# Minibinder mutations against enoyl-CoA hydratase

The target was enoyl-CoA hydratase.

Target sequence: MSVLVTRDEETGVAVVTLNRPERLNAIDLDAARQLGSVWRELRGDNTVRAVVLTGAGERAFCTGIDRTAEVAQPSSPYSTDDPLIAIGPKANDLWKPVVAAVRGMACGGAFYLLGEAEFVIAAEDATFFDPHTTYGMVSAYESMYLALRMPHGEAARLALMGTAERMSARRAHEIGFVSELTAPGGELAAALRCAETIASFPTEAVQGTVRSLWAAKEATLAQAHSRAPAFVALGNLPPERQAELYTRRRSKDFRVR

Starting binder sequence: SKAVAQAFNLGMESSFDDPPAFKEELKRETEEVLEAGKAAGGEDALTPAEISLIERIIEKMSQ

Predicted structure:
């Protein structure tokens, strides 16, 4: 199973785990479908009151889309059928709180998930980056999610520095993208403590609060997302040009800040 | 082409992390994409330029 779900009926907490650690938890078509189904199942499960989202293994939370399996692209610059558009909890009408536990790297399409979590707890070794611009791709949905979760200059820097720079977990915490830091391996337990605390409170008030937080940014994000396919269509280089940029890269080194 | 896009994404993914076993596994998978593309017909058939590009990706993955 590319996505694992475990439930603790005593606490009312479910853990959703991205389970392709050998591929850095990249999301292929099967994982994308499983994520959508999982959110809808958890939405209807009255024993579940809060959710933790994490990645298996020590190296990555998620590295975004896996295009090595055949993954459908948007059918036109006017279509909203982006392959990752439906992987998040909000995209599946889930209003139970989601706490993300992040260890290792998180990049690219991972921000479709982190952008729909209520808050992020990260291990100190976590890093965040977006490789799109380096290889002639527009960071559209990803940068739009980031722009609503951190100061604009930090979101812009993360999106524009490509593979040359990663944001450290410490910096992410300083700017409010990450709400708590842990030692490596402690992020899941910290997220569980938060989720269990939230799960102990009345569900109606908790979910009403989650829905209220989302409502404050929902119109802005929906408008931005409706334009994302056109920005991608205008700015993405053809695959051959993207591949040539990869073959000609001069440095694989990156800085962490 | 589909094969070029697949090879590029494998190359990019292999650059995210350092362990040699991870990189070698993705390189092997990219070699399989190349061989499948060479055997393909119709709209999936590779041009000599596309073959050369995928070969350069595989070579870059070793660096």
């Amino acid at each position: 199973m590319s996505v694992l779900v475990t439930r603790d009926e005593e606490t009312g907490v479910a853990v959703v785990t991205l389970n392709r650690p050998e591929r850095l938890n990249a999301i292929d078509l099967d994982a994308a479908r499983q994520l959508g189904s999982v959110w809808r199942e958890l939405r209807g499960d009255n024993t579940v009151r809060a959710v933790v989202l994490t990645g298996a293994g020590e190296r990555a939370f998620c590295t975004g889309i896996d295009r090595t399996a055949e993954v459908a692209q948007p059918s036109s610059p006017y279509s909203t059928d982006d392959p990752l558009i439906a992987i998040g909890p909000k995209a599946n009408d889930l209003w139970k709180p989601v706490v993300a536990a992040v260890r290792g790297m998180a990049c690219g399409g991972a921000f479709y998930l982190l952008g729909e979590a209520e808050f992020v707890i990260a291990a100190e070794d976590a890093t965040f980056f977006d490789p799109h611009t380096t290889y002639g791709m527009v960071s559209a949905y990803e940068s739009m999610y980031l722009a609503l979760r951190m100061p604009h200059g930090e979101a812009a820097r993360l999106a524009l520095m490509g593979t040359a720079e990663r944001m450290s977990a410490r910096r992410a915490h300083e700017i409010g993208f990450v709400s708590e830091l842990t030692a490596p391996g402690g992020e899941l337990a910290a997220a569980l403590r938060c989720a269990e605390t939230i799960a102990s409170f009345p569900t109606e008030a908790v979910q009403g609060t989650v829905r209220s937080l989302w409502a404050a940014k929902e119109a802005t994000l929906a408008q931005a997302h409706s334009r994302a396919p056109a920005f991608v269509a205008l700015g993405n280089l053809p695959p051959e040009r993207q591949a040539e940029l990869y073959t000609r890269r001069r440095s694989k080194d990156f800085r962490v800040r | 082409s589909k094969a070029v896009a697949q090879a590029f994404n494998l190359g990019m993914e292999s650059s995210f992390d350092d362990p040699p076993a991870f990189k070698e596994e993705l390189k092997r998978e990219t070699e399989e994409v190349l061989e499948a593309g060479k055997a393909a017909g119709g709209e999936d058939a590779l041009t000599p330029a596309e073959i050369s590009l995928i070969e350069r990706i595989i070579e870059k993955m070793s660096q």

All structures and outcomes described here were computational predictions, not measurements.

1. The mutation E to Y at binder position 50 ranked lower than the starting sequence, which remained the working design. In helix 3, E50 had sat near the like-charged target E240. Tyrosine lay against E240 and hydrogen-bonded to it, while binder L53 lost its contact with that residue. The exchange looked favorable locally, so the contacts did not clearly explain the result.

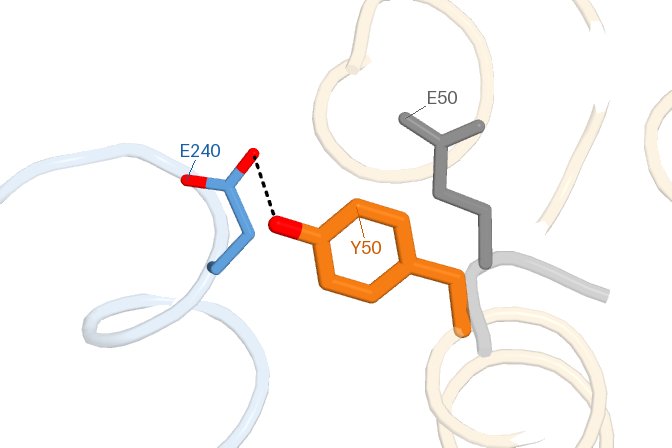
E to Y at position 50 beside target E240, with the old side chain gray, the new one orange and the target residue blue. These views use one predicted model apiece and draw its polar contacts as dashes; the text counts only contacts that most of the models share.

2. Predicted binding was greatly reduced by S to I at position 14. This helix 1 serine had only grazed target Y246, and isoleucine added just a glancing contact with target K252. Among several shifts elsewhere, target R23 traded its salt bridge with binder E13 for one with binder E25, and binder F8 lost target M137. The bulkier, branched side chain may have disturbed how the helix sat.

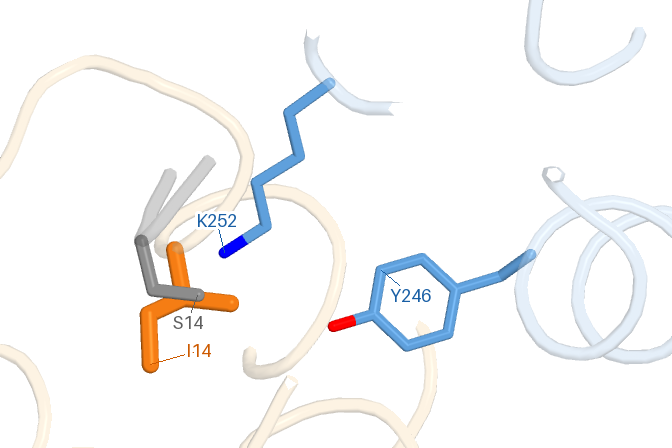
S to I at position 14, with target Y246 and K252.

3. With E to K at position 50, the design came out far behind in the prediction. Lysine might have been expected to pair with target E240, but the variant could not be placed reliably on the target, leaving no contacts to interpret. Neither mutation that removed the negative charge here had helped.

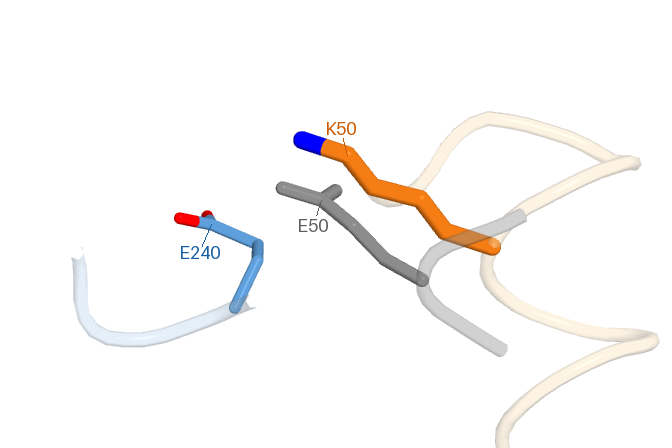
E to K at position 50, overlaid on the earlier design's pose, near target E240.

4. The modelled interface deteriorated with F to M at position 22, in helix 2. Phenylalanine had rested against target L24 and R59, whereas methionine touched target R23 and L24. Binder D17 moved its salt bridge from target R59 to R166, and binder F16 lost its backbone hydrogen bond to R166. The ring may have helped organize the contacts around R59.

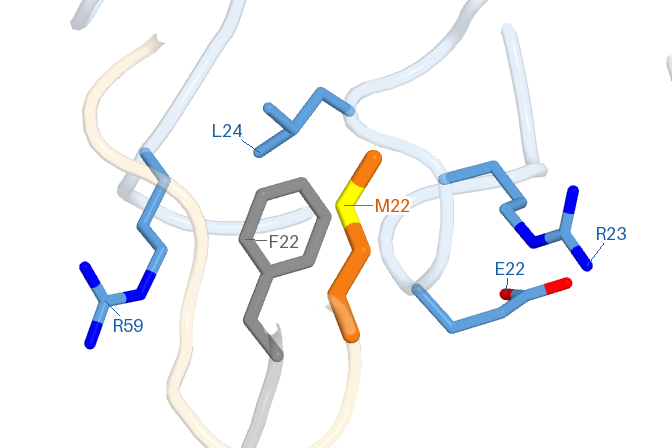
F to M at position 22, among target E22, R23, L24 and R59.

5. Changing E to G at position 13 was predicted to be deleterious. The helix 1 glutamate had formed a salt bridge with target R23, although it lay near the negative target D66. Glycine made no lasting contact, and binder F16 lost its links to target P131 and R166. Removing the side chain probably left R23 less well covered and made the helix more flexible.

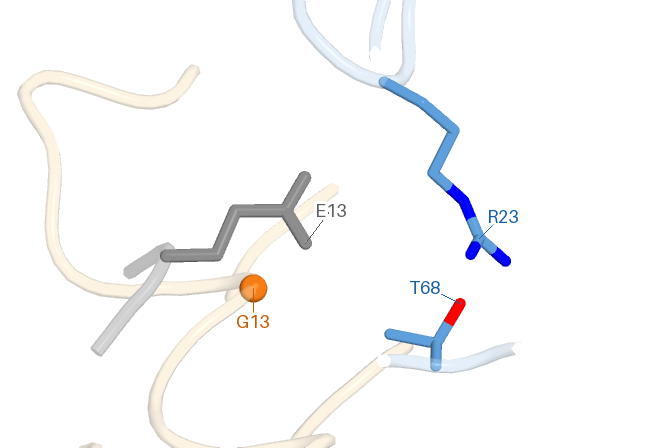
E to G at position 13, with target R23 and T68.

6. The mutation K to R at position 2 ranked far lower. At the start of helix 1, arginine kept lysine's salt bridge with target E70 and also lay against that residue. Farther away, binder F16 and F22 gained contacts, but binder D17 lost its salt bridge with target R59. That loss may have contributed, though the size of the drop was unexplained.

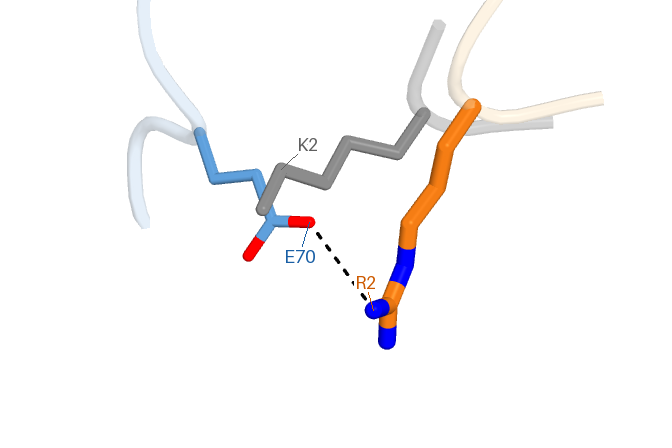
K to R at position 2, beside target E70.

7. Predicted binding was improved by N to W at position 9, and the mutation entered the working design. Asparagine in this helix 1 position had touched only target R67. Tryptophan kept that contact and reached target I65 and M137 as well. Its large ring system probably buried nonpolar surface that the small, polar side chain had left exposed.

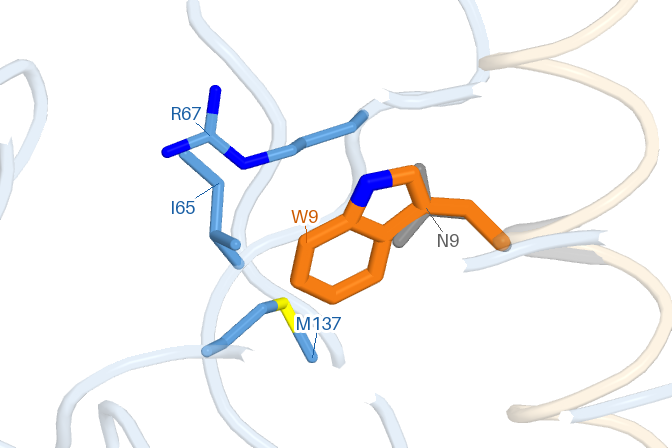
N to W at position 9, with target I65, R67 and M137.

8. Changing E to M at position 25 came out ahead in the prediction and was carried forward alongside W9. The helix 2 glutamate had made no persistent contact with the target, whereas methionine settled against target R23. Arginine has a hydrocarbon stem beneath its charged tip, which may have suited a flexible, nonpolar neighbor.

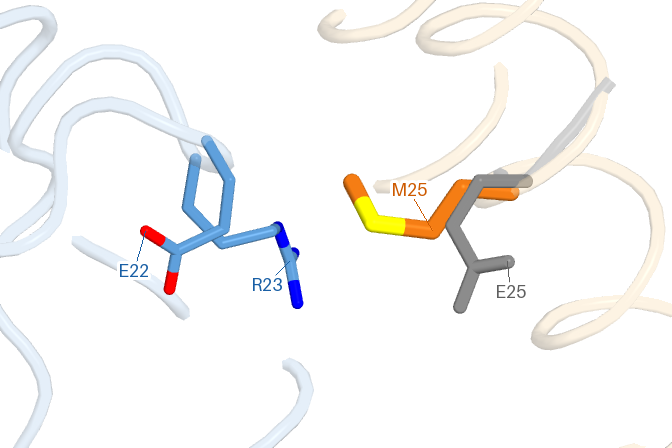
E to M at position 25, near target E22 and R23.

9. The mutation D to N at position 17 ranked lower than the working design containing W9 and M25. In the loop after helix 1, aspartate had touched target R59 and M105 and formed a salt bridge with R59. Asparagine contacted target F254 instead, and binder F16 lost its backbone hydrogen bond to target R166. Since the two side chains are similar in size, the negative charge was probably what had held the loop in place.

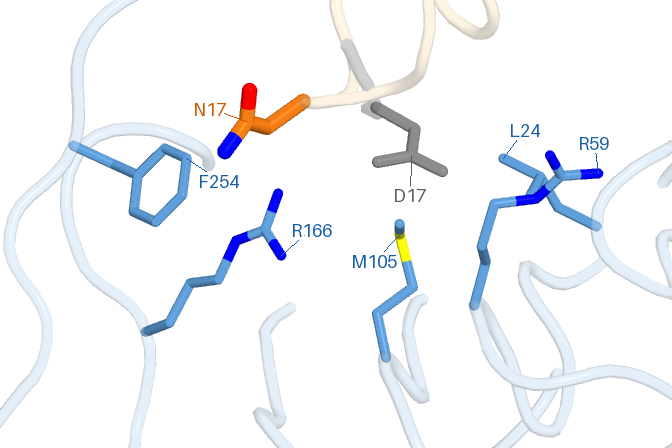
D to N at position 17, with target L24, R59, M105, R166 and F254.

10. Predicted binding was reduced by F to L at position 16. At the end of helix 1, phenylalanine had nestled among target T63, C107, F129 and P131. Leucine kept T63, F129 and the backbone hydrogen bond to target R166, and added target L24, but lost C107 and P131. Binder M12 also lost P131. The smaller side chain apparently filled this pocket less completely.

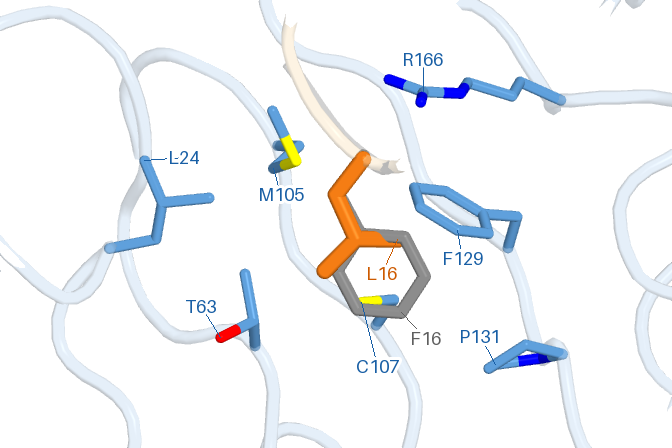
F to L at position 16, among target residues including T63, C107, F129 and P131.

11. With L to E at position 26, the modelled interface deteriorated sharply. The helix 2 leucine had leaned on target R23. Glutamate scarcely reached that arginine despite its opposite charge, and binder E13 lost its own salt bridge to it. Another carboxylate near binder E13 and E29 may have crowded too much negative charge around one partner.

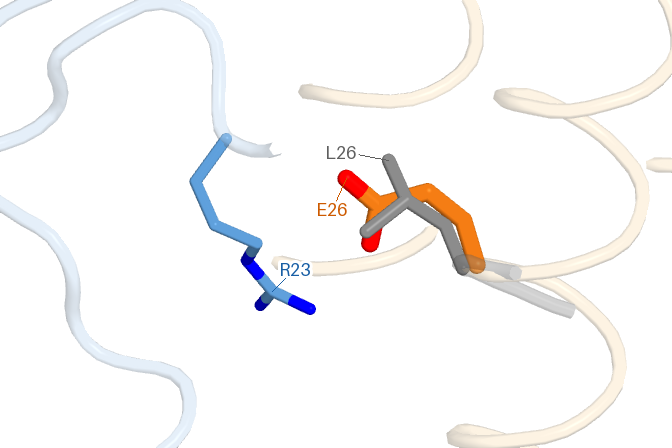
L to E at position 26, beside target R23.

12. Changing G to P at position 11 was predicted to be strongly deleterious. The glycine backbone had hydrogen-bonded to target Y246, and no dependable bound arrangement emerged for the variant. Proline lacks the amide hydrogen needed within a helix, so it probably distorted helix 1 or obstructed the close approach of Y246.

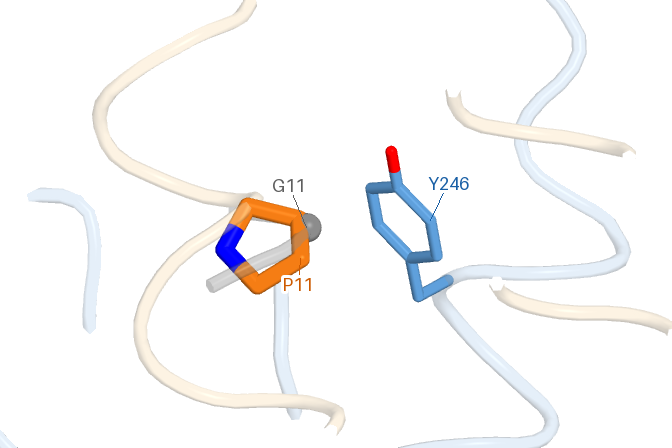
G to P at position 11, with target Y246.

13. Predicted binding was essentially unchanged by A to V at position 5, and the working design kept alanine. Both side chains touched target P239 from helix 1, so the added bulk found no new partner. Elsewhere, target K252 gained a salt bridge with binder D18 and lost its hydrogen bond to the backbone of binder Q63.

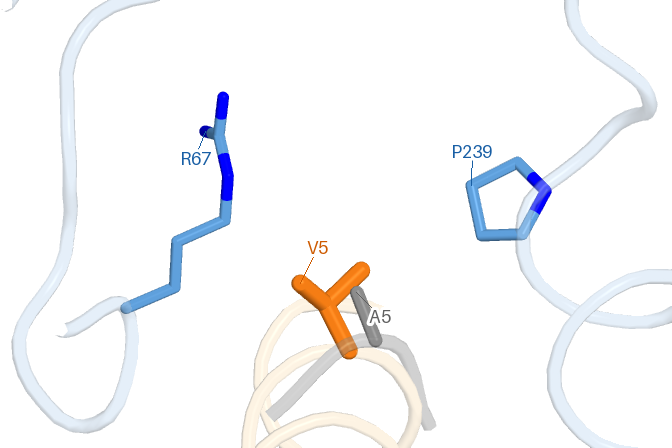
A to V at position 5, near target R67 and P239.

14. The mutation E to M at position 13 ranked higher and joined W9 and M25 in the working design. Methionine replaced the salt bridge to target R23 with side-chain packing and removed the like charge near target D66. Binder W9 gained a hydrogen bond to the backbone of target I65, while binder L26 lost contact with R23. Glycine had also removed the charge but ranked lower, suggesting that the benefit required a side chain that supported the helix and still covered R23.

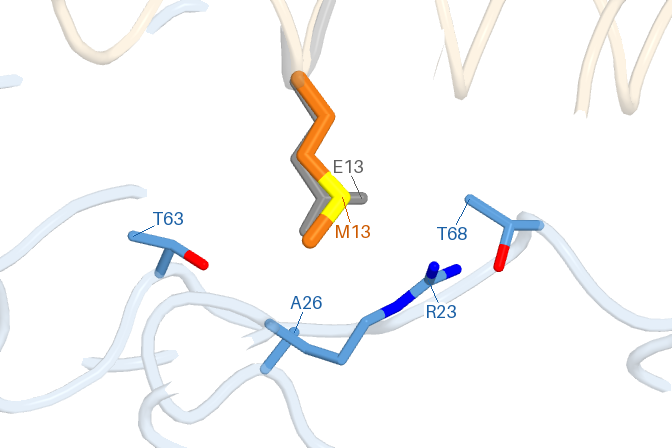
E to M at position 13, with target R23, A26, T63 and T68.

15. Changing L to M at position 53 was predicted to be roughly neutral, and leucine was retained. From helix 3, leucine had contacted target E240, A243 and E244, while methionine kept only the latter two. Either nonpolar side chain seemed adequate against this target helix.

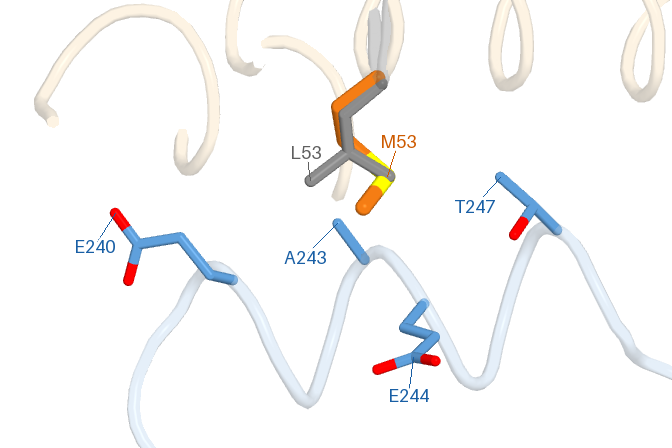
L to M at position 53, with target E240, A243, E244 and T247.

The best design combined N to W at position 9, E to M at position 13 and E to M at position 25. It ranked far higher than the starting design, and its interface was predicted with confidence.

Final binder sequence: SKAVAQAFWLGMMSSFDDPPAFKEMLKRETEEVLEAGKAAGGEDALTPAEISLIERIIEKMSQ

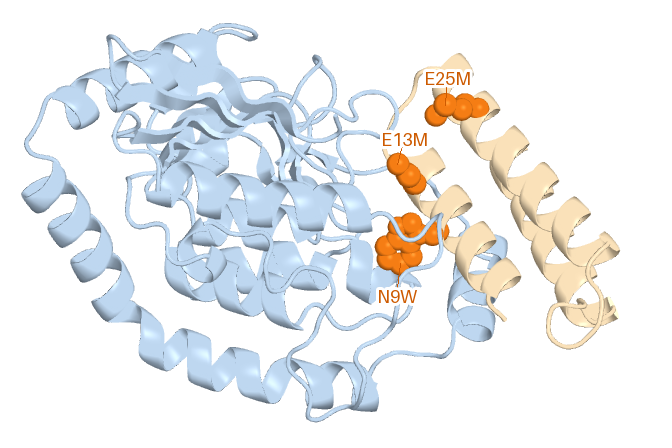
The final complex, with the target pale blue, the binder pale orange and the mutated side chains W9, M13 and M25 as orange spheres.

Overall, the predictions favored large nonpolar side chains along binder helix 1. W9 covered target I65, R67 and M137, and the aromatic F16 filled the site around target C107, F129 and P131. Binder F8 and M12 lay against target Y135 and M137, though neither was varied. Around target R23, methionine was preferred to glutamate at binder positions 13 and 25, while binder E29 supplied a salt bridge. Near target L24 and R59, the predictions favored a negative charge at binder position 17 and phenylalanine at 22. In helix 3, position 53 accepted leucine or methionine, and the untested R56, I57, K60 and M61 lined the target stretch from E244 to R249.

The predictions disfavored proline in place of binder G11, glycine at 13, isoleucine in place of S14 and glutamate in place of L26. They also argued against arginine in place of K2 and against tyrosine or lysine in place of E50, even though the neighboring target charges made those mutations look reasonable.